The target was a DUF1657 domain-containing protein from Caldanaerobius.

Target sequence: MTVKSDLEKAKIAAQSALANYADFGNKTEDQMAKQMFKQMEQDMQRHIDMLNNRLNYLNQKNELNQMQAAQQQQQQQQAKAQIKNNVLKD

Starting nanobody, numbered sequentially along the chain: QVQLVESGGGLVQPGRSLRLSCAASGYSLEDRLVAWYRQAPGKQRELVASIINEANILYADSVKGRFTISRDNGKNTVYLQMNSLKPEDTAVYYCNVEADDYWGQGTQVTVSS

In silico complex, binder last:
């Protein structure tokens, strides 16, 4: 289990809750309940936005780490190739 | 500046189809609950369909099996495909982002012989 996986699960749960609250608010005739469900929709949207911001940060960090790892591998391969070339020139 | 613009309404005969579009500018619809509402003259506005993702789609009982809601995040647009239209579907159709309470100006759909 990773932090990213937990955040994705939390986002899925928040999306489902948002949809349910919107449905409940549309169906009820109780005006105070309608206002409560509308507030709960807004709360869930804020949770989704927070989770997206964190997921976006983690995705960008992972892409940077992968680029840096690939760059290090390329530099190691270039260094190995250059050492091999220097040996073979003579 | 946020704008929601509905399009695709018109006058059609019963049994025909229309496709409504809700295009957003200045605001991303991704991960938002987007809904289509409709309001006929003298009636309360009612939910027609809503979508946040493929697992969370809702339809009013009166349109189930006839209408399909979908989204294209690349075009920042939500669609309502309306098949087998009936005179009772006549209304102004509004696009809405539920949590942020953004509304379009509406597009008229008239189903008449």
């Amino acid at each position: 289990m990773t932090v990213k996986s937990d955040l994705e699960k939390a986002k899925i749960a928040a999306q489902s809750a948002l949809a349910n609250y919107a449905d409940f608010g549309n169906k009820t005739e109780d005006q105070m309940a309608k206002q409560m469900f509308k507030q709960m929709e807004q709360d869930m949207q804020r949770h989704i936005d927070m989770l997206n911001n964190r997921l976006n940060y983690l995705n960008q960090k992972n892409e940077l780490n992968q680029m840096q790892a690939a760059q290090q591998q390329q530099q190691q391969q270039q260094a190995k190739a250059q050492i091999k070339n220097n040996v073979l020139k003579d | 500046q946020v704008q929601l613009v509905e399009s695709g309404g018109g006058l059609v005969q019963p049994g025909r189809s229309l496709r409504l579009s809700c295009a957003a500018s200045g605001y991303s619809l991704e991960d938002r609950l987007v809904a289509w509402y409709r309001q006929a003259p003298g009636k309360q506005r009612e939910l027609v369909a809503s979508i946040i993702n493929e697992a969370n789609i809702l339809y009013a009982d009166s349109v189930k099996g006839r209408f399909t809601i979908s989204r294209d995040n690349g075009k920042n647009t939500v669609y309502l495909q309306m098949n087998s239209l009936k005179p009772e579907d006549t209304a102004v159709y509004y696009c809405n982002v539920e949590a942020d309470d953004y509304w379009g100006q509406g597009t008229q759909v008239t189903v008449s012989s």

Every structure and every verdict on binding below came from computational prediction, not from measurement.

Round 1 tested E98→Y in the binder's CDR3, and the predicted binding outlook was strongly negative. In the starting design, E98 formed a salt bridge and a backbone hydrogen bond with target K38, while lying close to the like-charged target E41. Tyrosine removed the charge behind both the attraction and the repulsion and added a bulky ring. The variant could not be placed reliably on the target, so the cause was uncertain, but the ring may have fitted poorly in this charged patch. E98 was retained.

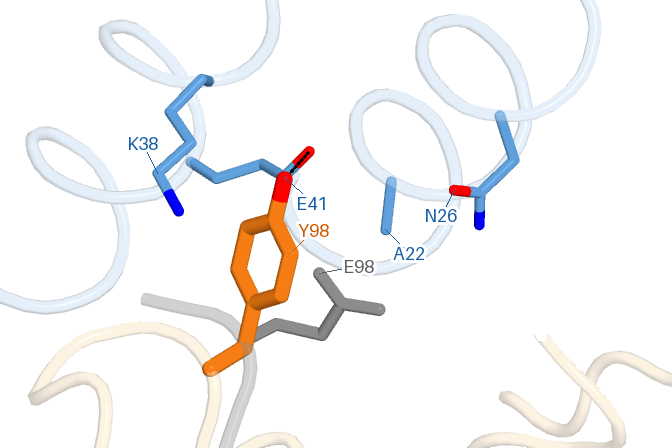
E98→Y near target A22, N26, K38 and E41, with the old side chain in gray, the new one in orange and target residues in blue. Dashes in these pictures mark polar contacts in a single prediction; only those that persist from model to model count as bonds in the text.

Round 2 introduced R32→K in CDR1, with which the binder was expected to bind the target much worse. R32 had rested against target Q45 and formed a salt bridge with target D49. No dependable binding geometry emerged for the lysine variant. Because the positive charge was conserved, the result suggested that the reach or the broad, flat guanidinium group of arginine mattered here. R32 stayed.

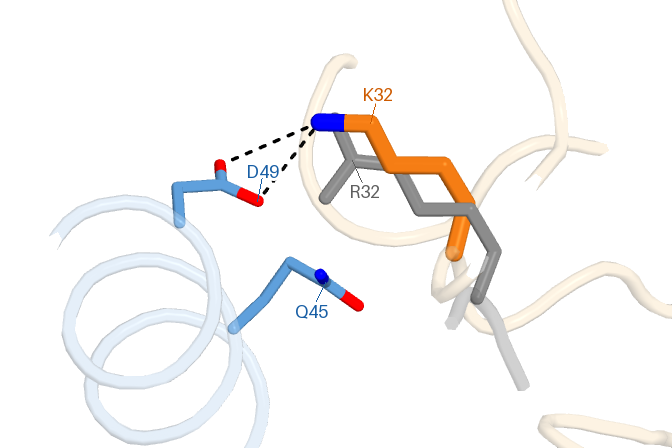
R32→K beside target Q45 and D49.

In round 3, the L58→V variant was predicted to bind about as tightly as the running best. L58, in CDR2, lay against target D23, whereas the shorter valine only grazed it. Contact between a hydrocarbon side chain and a charged residue probably contributed little, which would explain why loosening it made no clear difference. The substitution was not adopted.

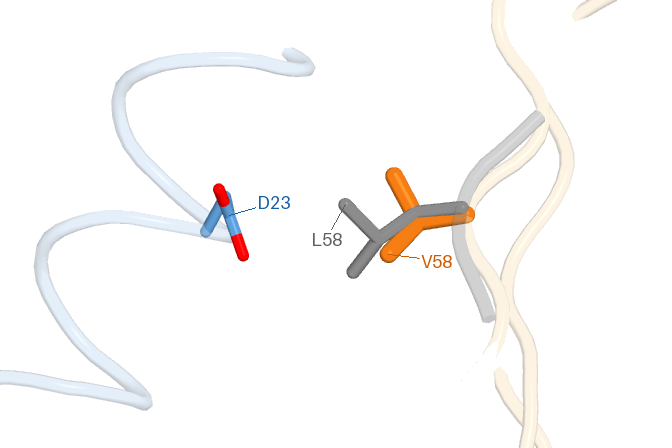
L58→V beside target D23.

Round 4 set L33→I + N56→K against the running best, and the predicted advantage lay heavily with the running best. Binder L33 in CDR1 had packed against target L18, and binder N56 in CDR2 against target A19. Isoleucine branches closer to the backbone than leucine, and lysine brought a long, charged chain to a small nonpolar contact. Either could have disturbed the fit, but the modelled complex was too uncertain to interpret and the effects could not be separated. Both were discarded.

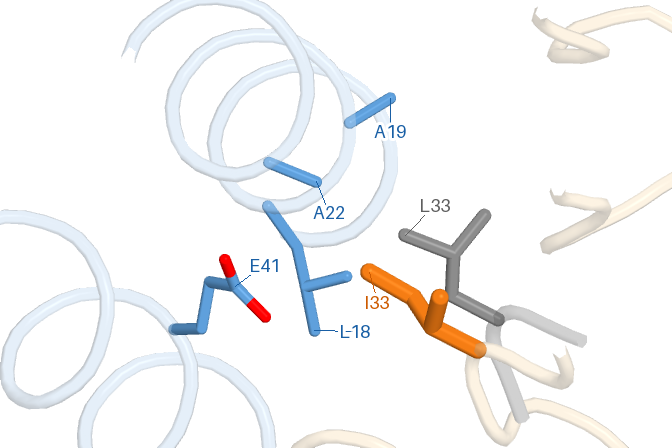
The L33→I substitution with target L18, A19, A22 and E41.

In round 5, R32→G + L33→N made the nanobody a far poorer predicted binder relative to the running best. Glycine removed the side chain that had engaged target Q45 and D49, and asparagine put a polar amide in place of the leucine that had met target L18. The variant had no well-defined position on the target. Losing the salt bridge and losing the hydrophobic contact were both plausible causes, and neither substitution was kept.

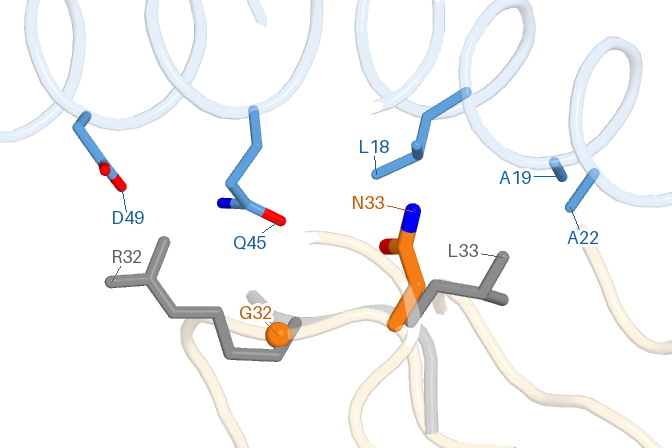
R32→G + L33→N laid onto the earlier design's pose, with target L18, A19, A22, Q45 and D49.

Round 6 tested I52→M in CDR2, and the computed consequence was greatly weakened binding. I52 had packed against target Q15 and L18, while the methionine variant yielded no trustworthy complex. Methionine is also hydrophobic, but it is longer, unbranched and more flexible, so the site appeared to depend on shape as well as nonpolar character. The starting design remained the running best.

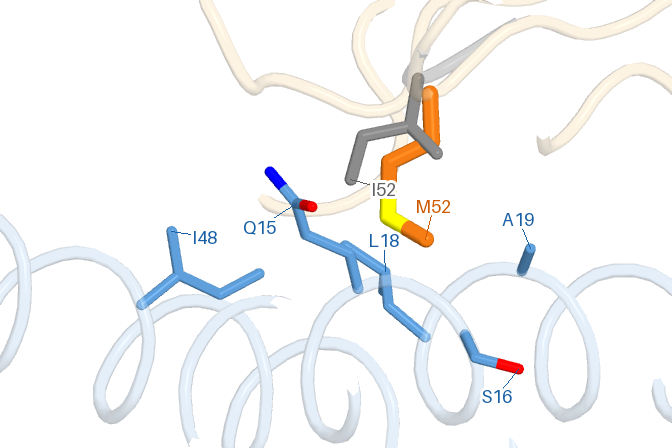
I52→M laid onto the earlier design's pose, with target Q15, S16, L18, A19 and I48.

For E98→R, in round 7, the predicted binding outlook was positive. The charge reversal gave up the salt bridge with target K38 but replaced the repulsion from target E41 with a salt bridge. R98 also packed against target A22 and E41 and kept the backbone hydrogen bond to K38. Elsewhere, binder framework residue Y37 lost its hydrogen bond to target N26. Pairing with E41, together with the added packing, seemed to outweigh these losses, and the variant became the running best.

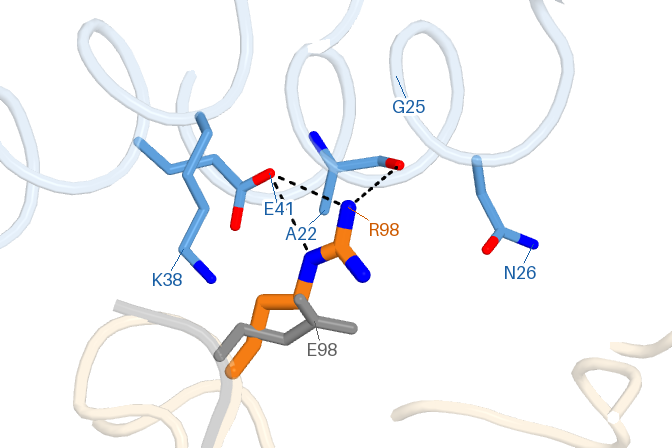
E98→R among target A22, G25, N26, K38 and E41.

With I52→T, in round 8, the binder was expected to bind much worse. Threonine still touched target Q15 but no longer reached target L18. It branches at the same point as isoleucine, yet it is smaller and carries a hydroxyl group, so it probably supplied too little nonpolar surface for this site. It was rejected.

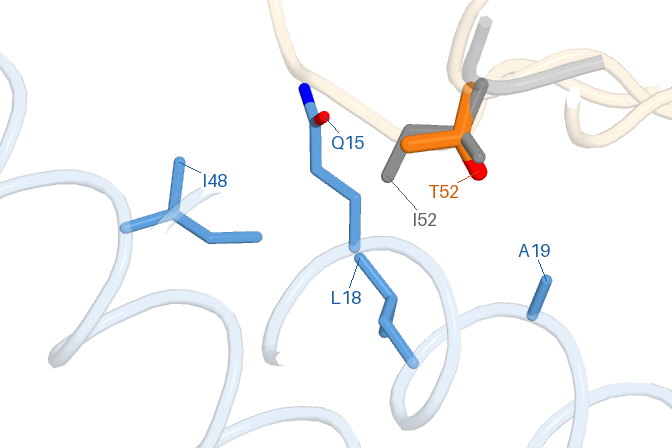
I52→T with target Q15, L18, A19 and I48.

In round 9, the I52→L variant was predicted to bind more tightly than the running best. Leucine packed against target Q15 and L18, just as isoleucine had, so the contacts alone did not explain the gain. Together with the methionine and threonine results, it suggested a preference for a branched, fully nonpolar side chain of this size, with leucine perhaps fitting more comfortably. L52 was carried forward alongside R98.

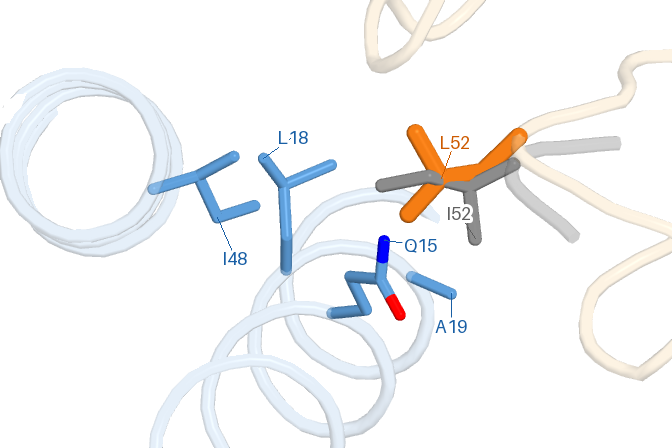
I52→L with target Q15, L18, A19 and I48.

Round 10 compared L33→Y with the running best, which held a large predicted advantage. Tyrosine kept the contact with target L18 and extended to target A19 and A22, and binder R98 packed against A22 and E41, which it had not done in the running best. However, binder D31 in CDR1 lost the packing it had by then made against target I48. The larger ring may have nudged the loop out of its preferred position; in any case, touching more of the target brought no benefit. L33 was retained.

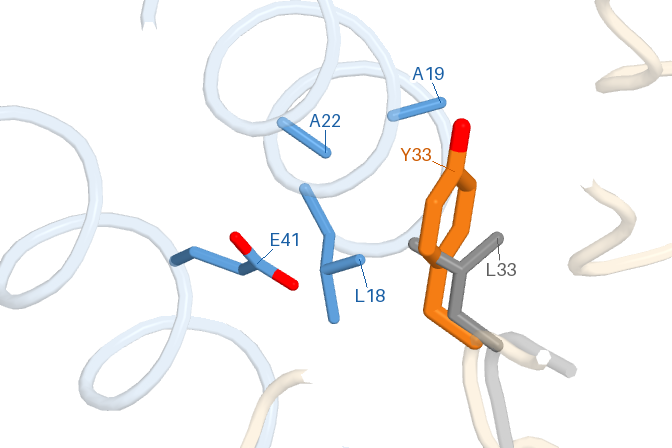
L33→Y with target L18, A19, A22 and E41.

Relative to the running best, L33→E in round 11 gave a much poorer predicted binder. Glutamate still touched target L18 and made a backbone hydrogen bond to target Q45, but it brought a negative charge close to target E41. Binder D31 lost both its hydrogen bond to target Q15 and its packing against I48. New contacts, from binder L52 to target I48, L58 to N26 and the R98 backbone to Q42, evidently did not compensate. A carboxylate was probably ill suited to a site between a leucine and another acid, and L33 again stayed.

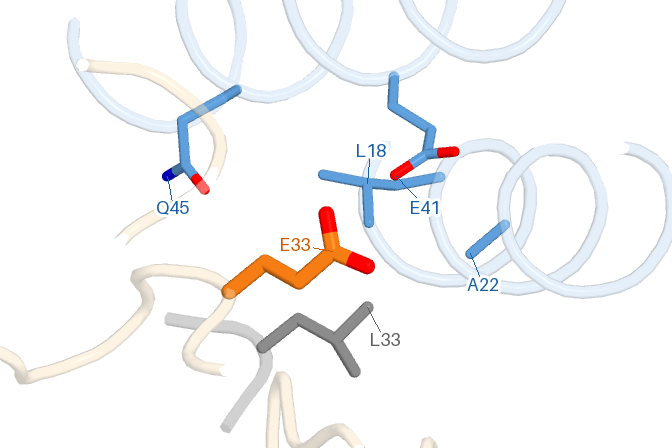
L33→E with target L18, A22, E41 and Q45.

Round 12 introduced N53→Q in CDR2, and the computed consequence was weakened binding. N53 had formed a hydrogen bond with target Q15, whereas glutamine merely lay against that residue. Both side chains end in an amide, so the extra methylene group probably moved it out of hydrogen-bonding position. N53 was kept.

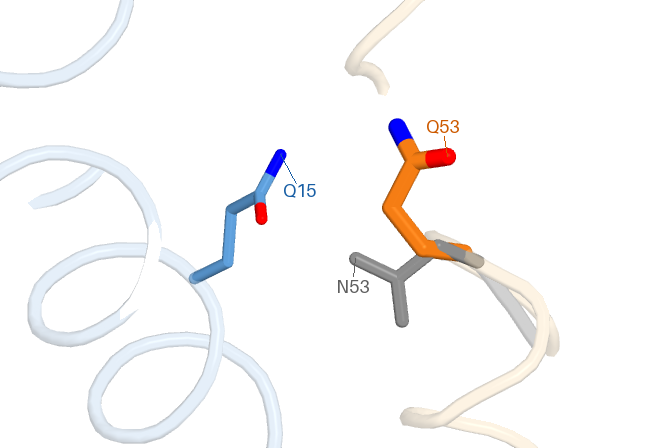
N53→Q beside target Q15.

Round 13 combined R98→H + D101→E in CDR3, and the predicted binding outlook was positive. In the running best, R98 formed a salt bridge with target E41 but sat near the like-charged target K38, and D101 made no lasting contact with the target. H98 packed against target A22, N26 and E41, hydrogen-bonded to N26 and E41, and made a backbone hydrogen bond to K38. The longer E101 reached K38, packing against it and forming a salt bridge.

Nearby, binder A99 traded its packing against target Q45 for packing against E41 and backbone hydrogen bonds to E41 and Q42, while binder L52 lost contact with target L18. The loop now appeared to complement both K38 and E41 without repelling either, although neither substitution could be credited alone. Both entered the running best.

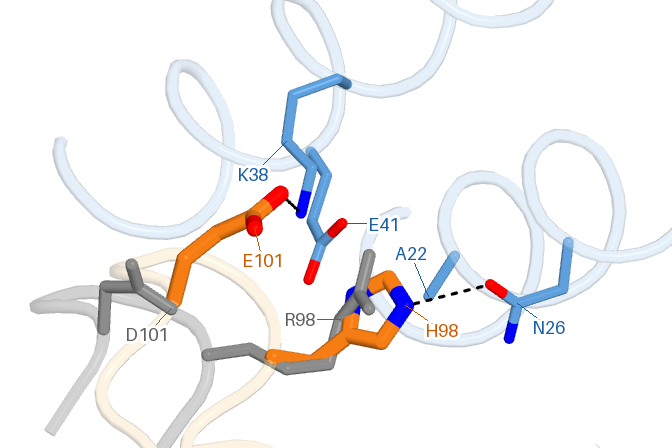
R98→H + D101→E with target A22, N26, K38 and E41.

With H98→F, in round 14, the binder was expected to bind much worse. Phenylalanine kept only the packing against target E41, losing the hydrogen bonds and the contacts with target A22 and N26. Binder L52 regained target L18, but D31 and A99 lost their packing against target I48 and E41, respectively. Since tyrosine had also fared badly despite its hydroxyl group, the site seemed to disfavor a six-membered ring and to prefer nitrogen donors able to engage E41, as in histidine or arginine. H98 remained.

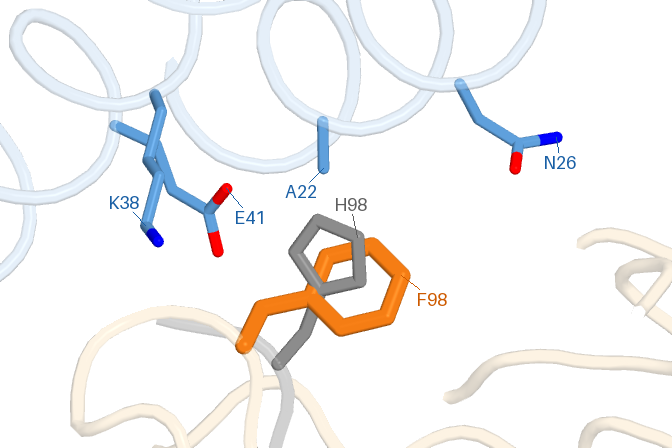
H98→F among target A22, N26, K38 and E41.

In round 15, the N56→G variant was predicted to bind far less tightly than the running best. N56 had rested against target A19, and glycine made no persistent contact with the target. The loss of so modest a contact did not obviously account for the size of the effect, and added flexibility in CDR2 may have contributed. N56 was retained.

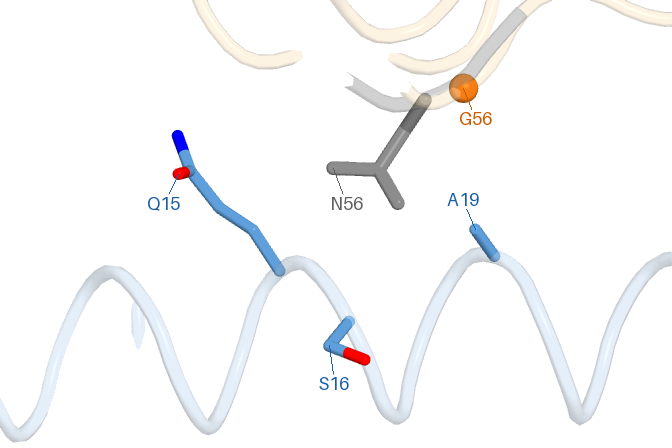
N56→G with target Q15, S16 and A19.

Round 16 set D31→K + A99→Y against the running best, and the predicted advantage went to the running best by a wide margin. D31 had formed a salt bridge with target K11, hydrogen bonds with Q15 and N52 and a backbone hydrogen bond with Q45, and had packed against I48. A99 had lain against target E41, with its backbone hydrogen-bonded to E41 and Q42. No credible complex was obtained for the variant. Lysine could have been repelled by K11, and tyrosine could have crowded the close approach of CDR3, but their effects were not separable. Neither was adopted.

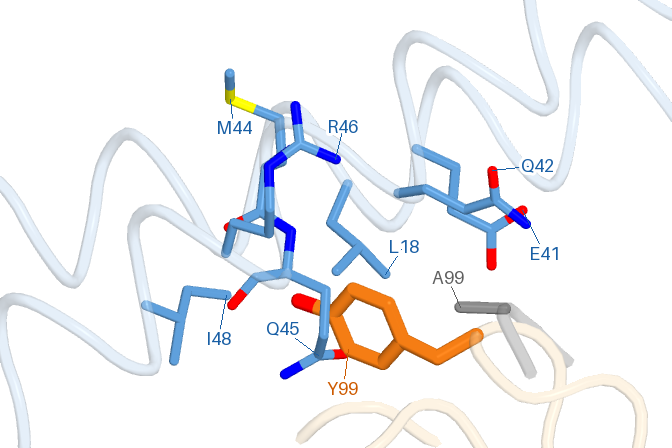
The A99→Y substitution laid onto the earlier design's pose, with target L18, E41, Q42, M44, Q45, R46 and I48.

The best design overall was that of round 13, which carried I52→L + E98→H + D101→E relative to the start. Its interface was modelled with confidence, it again included the hydrogen bond from binder Y37 to target N26, and its predicted binding was far better than that of the starting design.

Final sequence: QVQLVESGGGLVQPGRSLRLSCAASGYSLEDRLVAWYRQAPGKQRELVASILNEANILYADSVKGRFTISRDNGKNTVYLQMNSLKPEDTAVYYCNVHADEYWGQGTQVTVSS

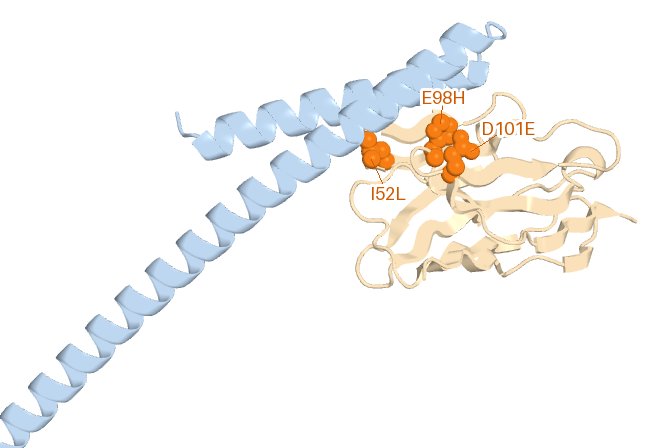
The whole final complex, with the target in pale blue, the binder in pale orange and the side chains that differ from the start as orange spheres.

On this helical target surface, the predictions favored a binder with closely matched charges and side chains of precise size. In CDR1, the preferred arrangement was aspartate at 31 facing target K11, Q15 and N52, arginine at 32 paired with target D49, and leucine at 33 against target L18. In CDR2, it was leucine at 52 against target Q15 and asparagines at 53 and 56 meeting target Q15 and A19, while position 58 accepted either leucine or valine. In CDR3, it was histidine at 98 bonded to target N26 and E41, together with glutamate at 101 paired with target K38, and a small alanine at 99 whose backbone engaged target E41 and Q42.

The predictions argued against tyrosine or phenylalanine at binder position 98, a bulky ring or an acid at 33, methionine or threonine at 52, and glycine at 56. They also favored keeping like charges away from target K38 and E41. Even conservative exchanges called for caution, since lysine at 32 and glutamine at 53 both lowered predicted binding.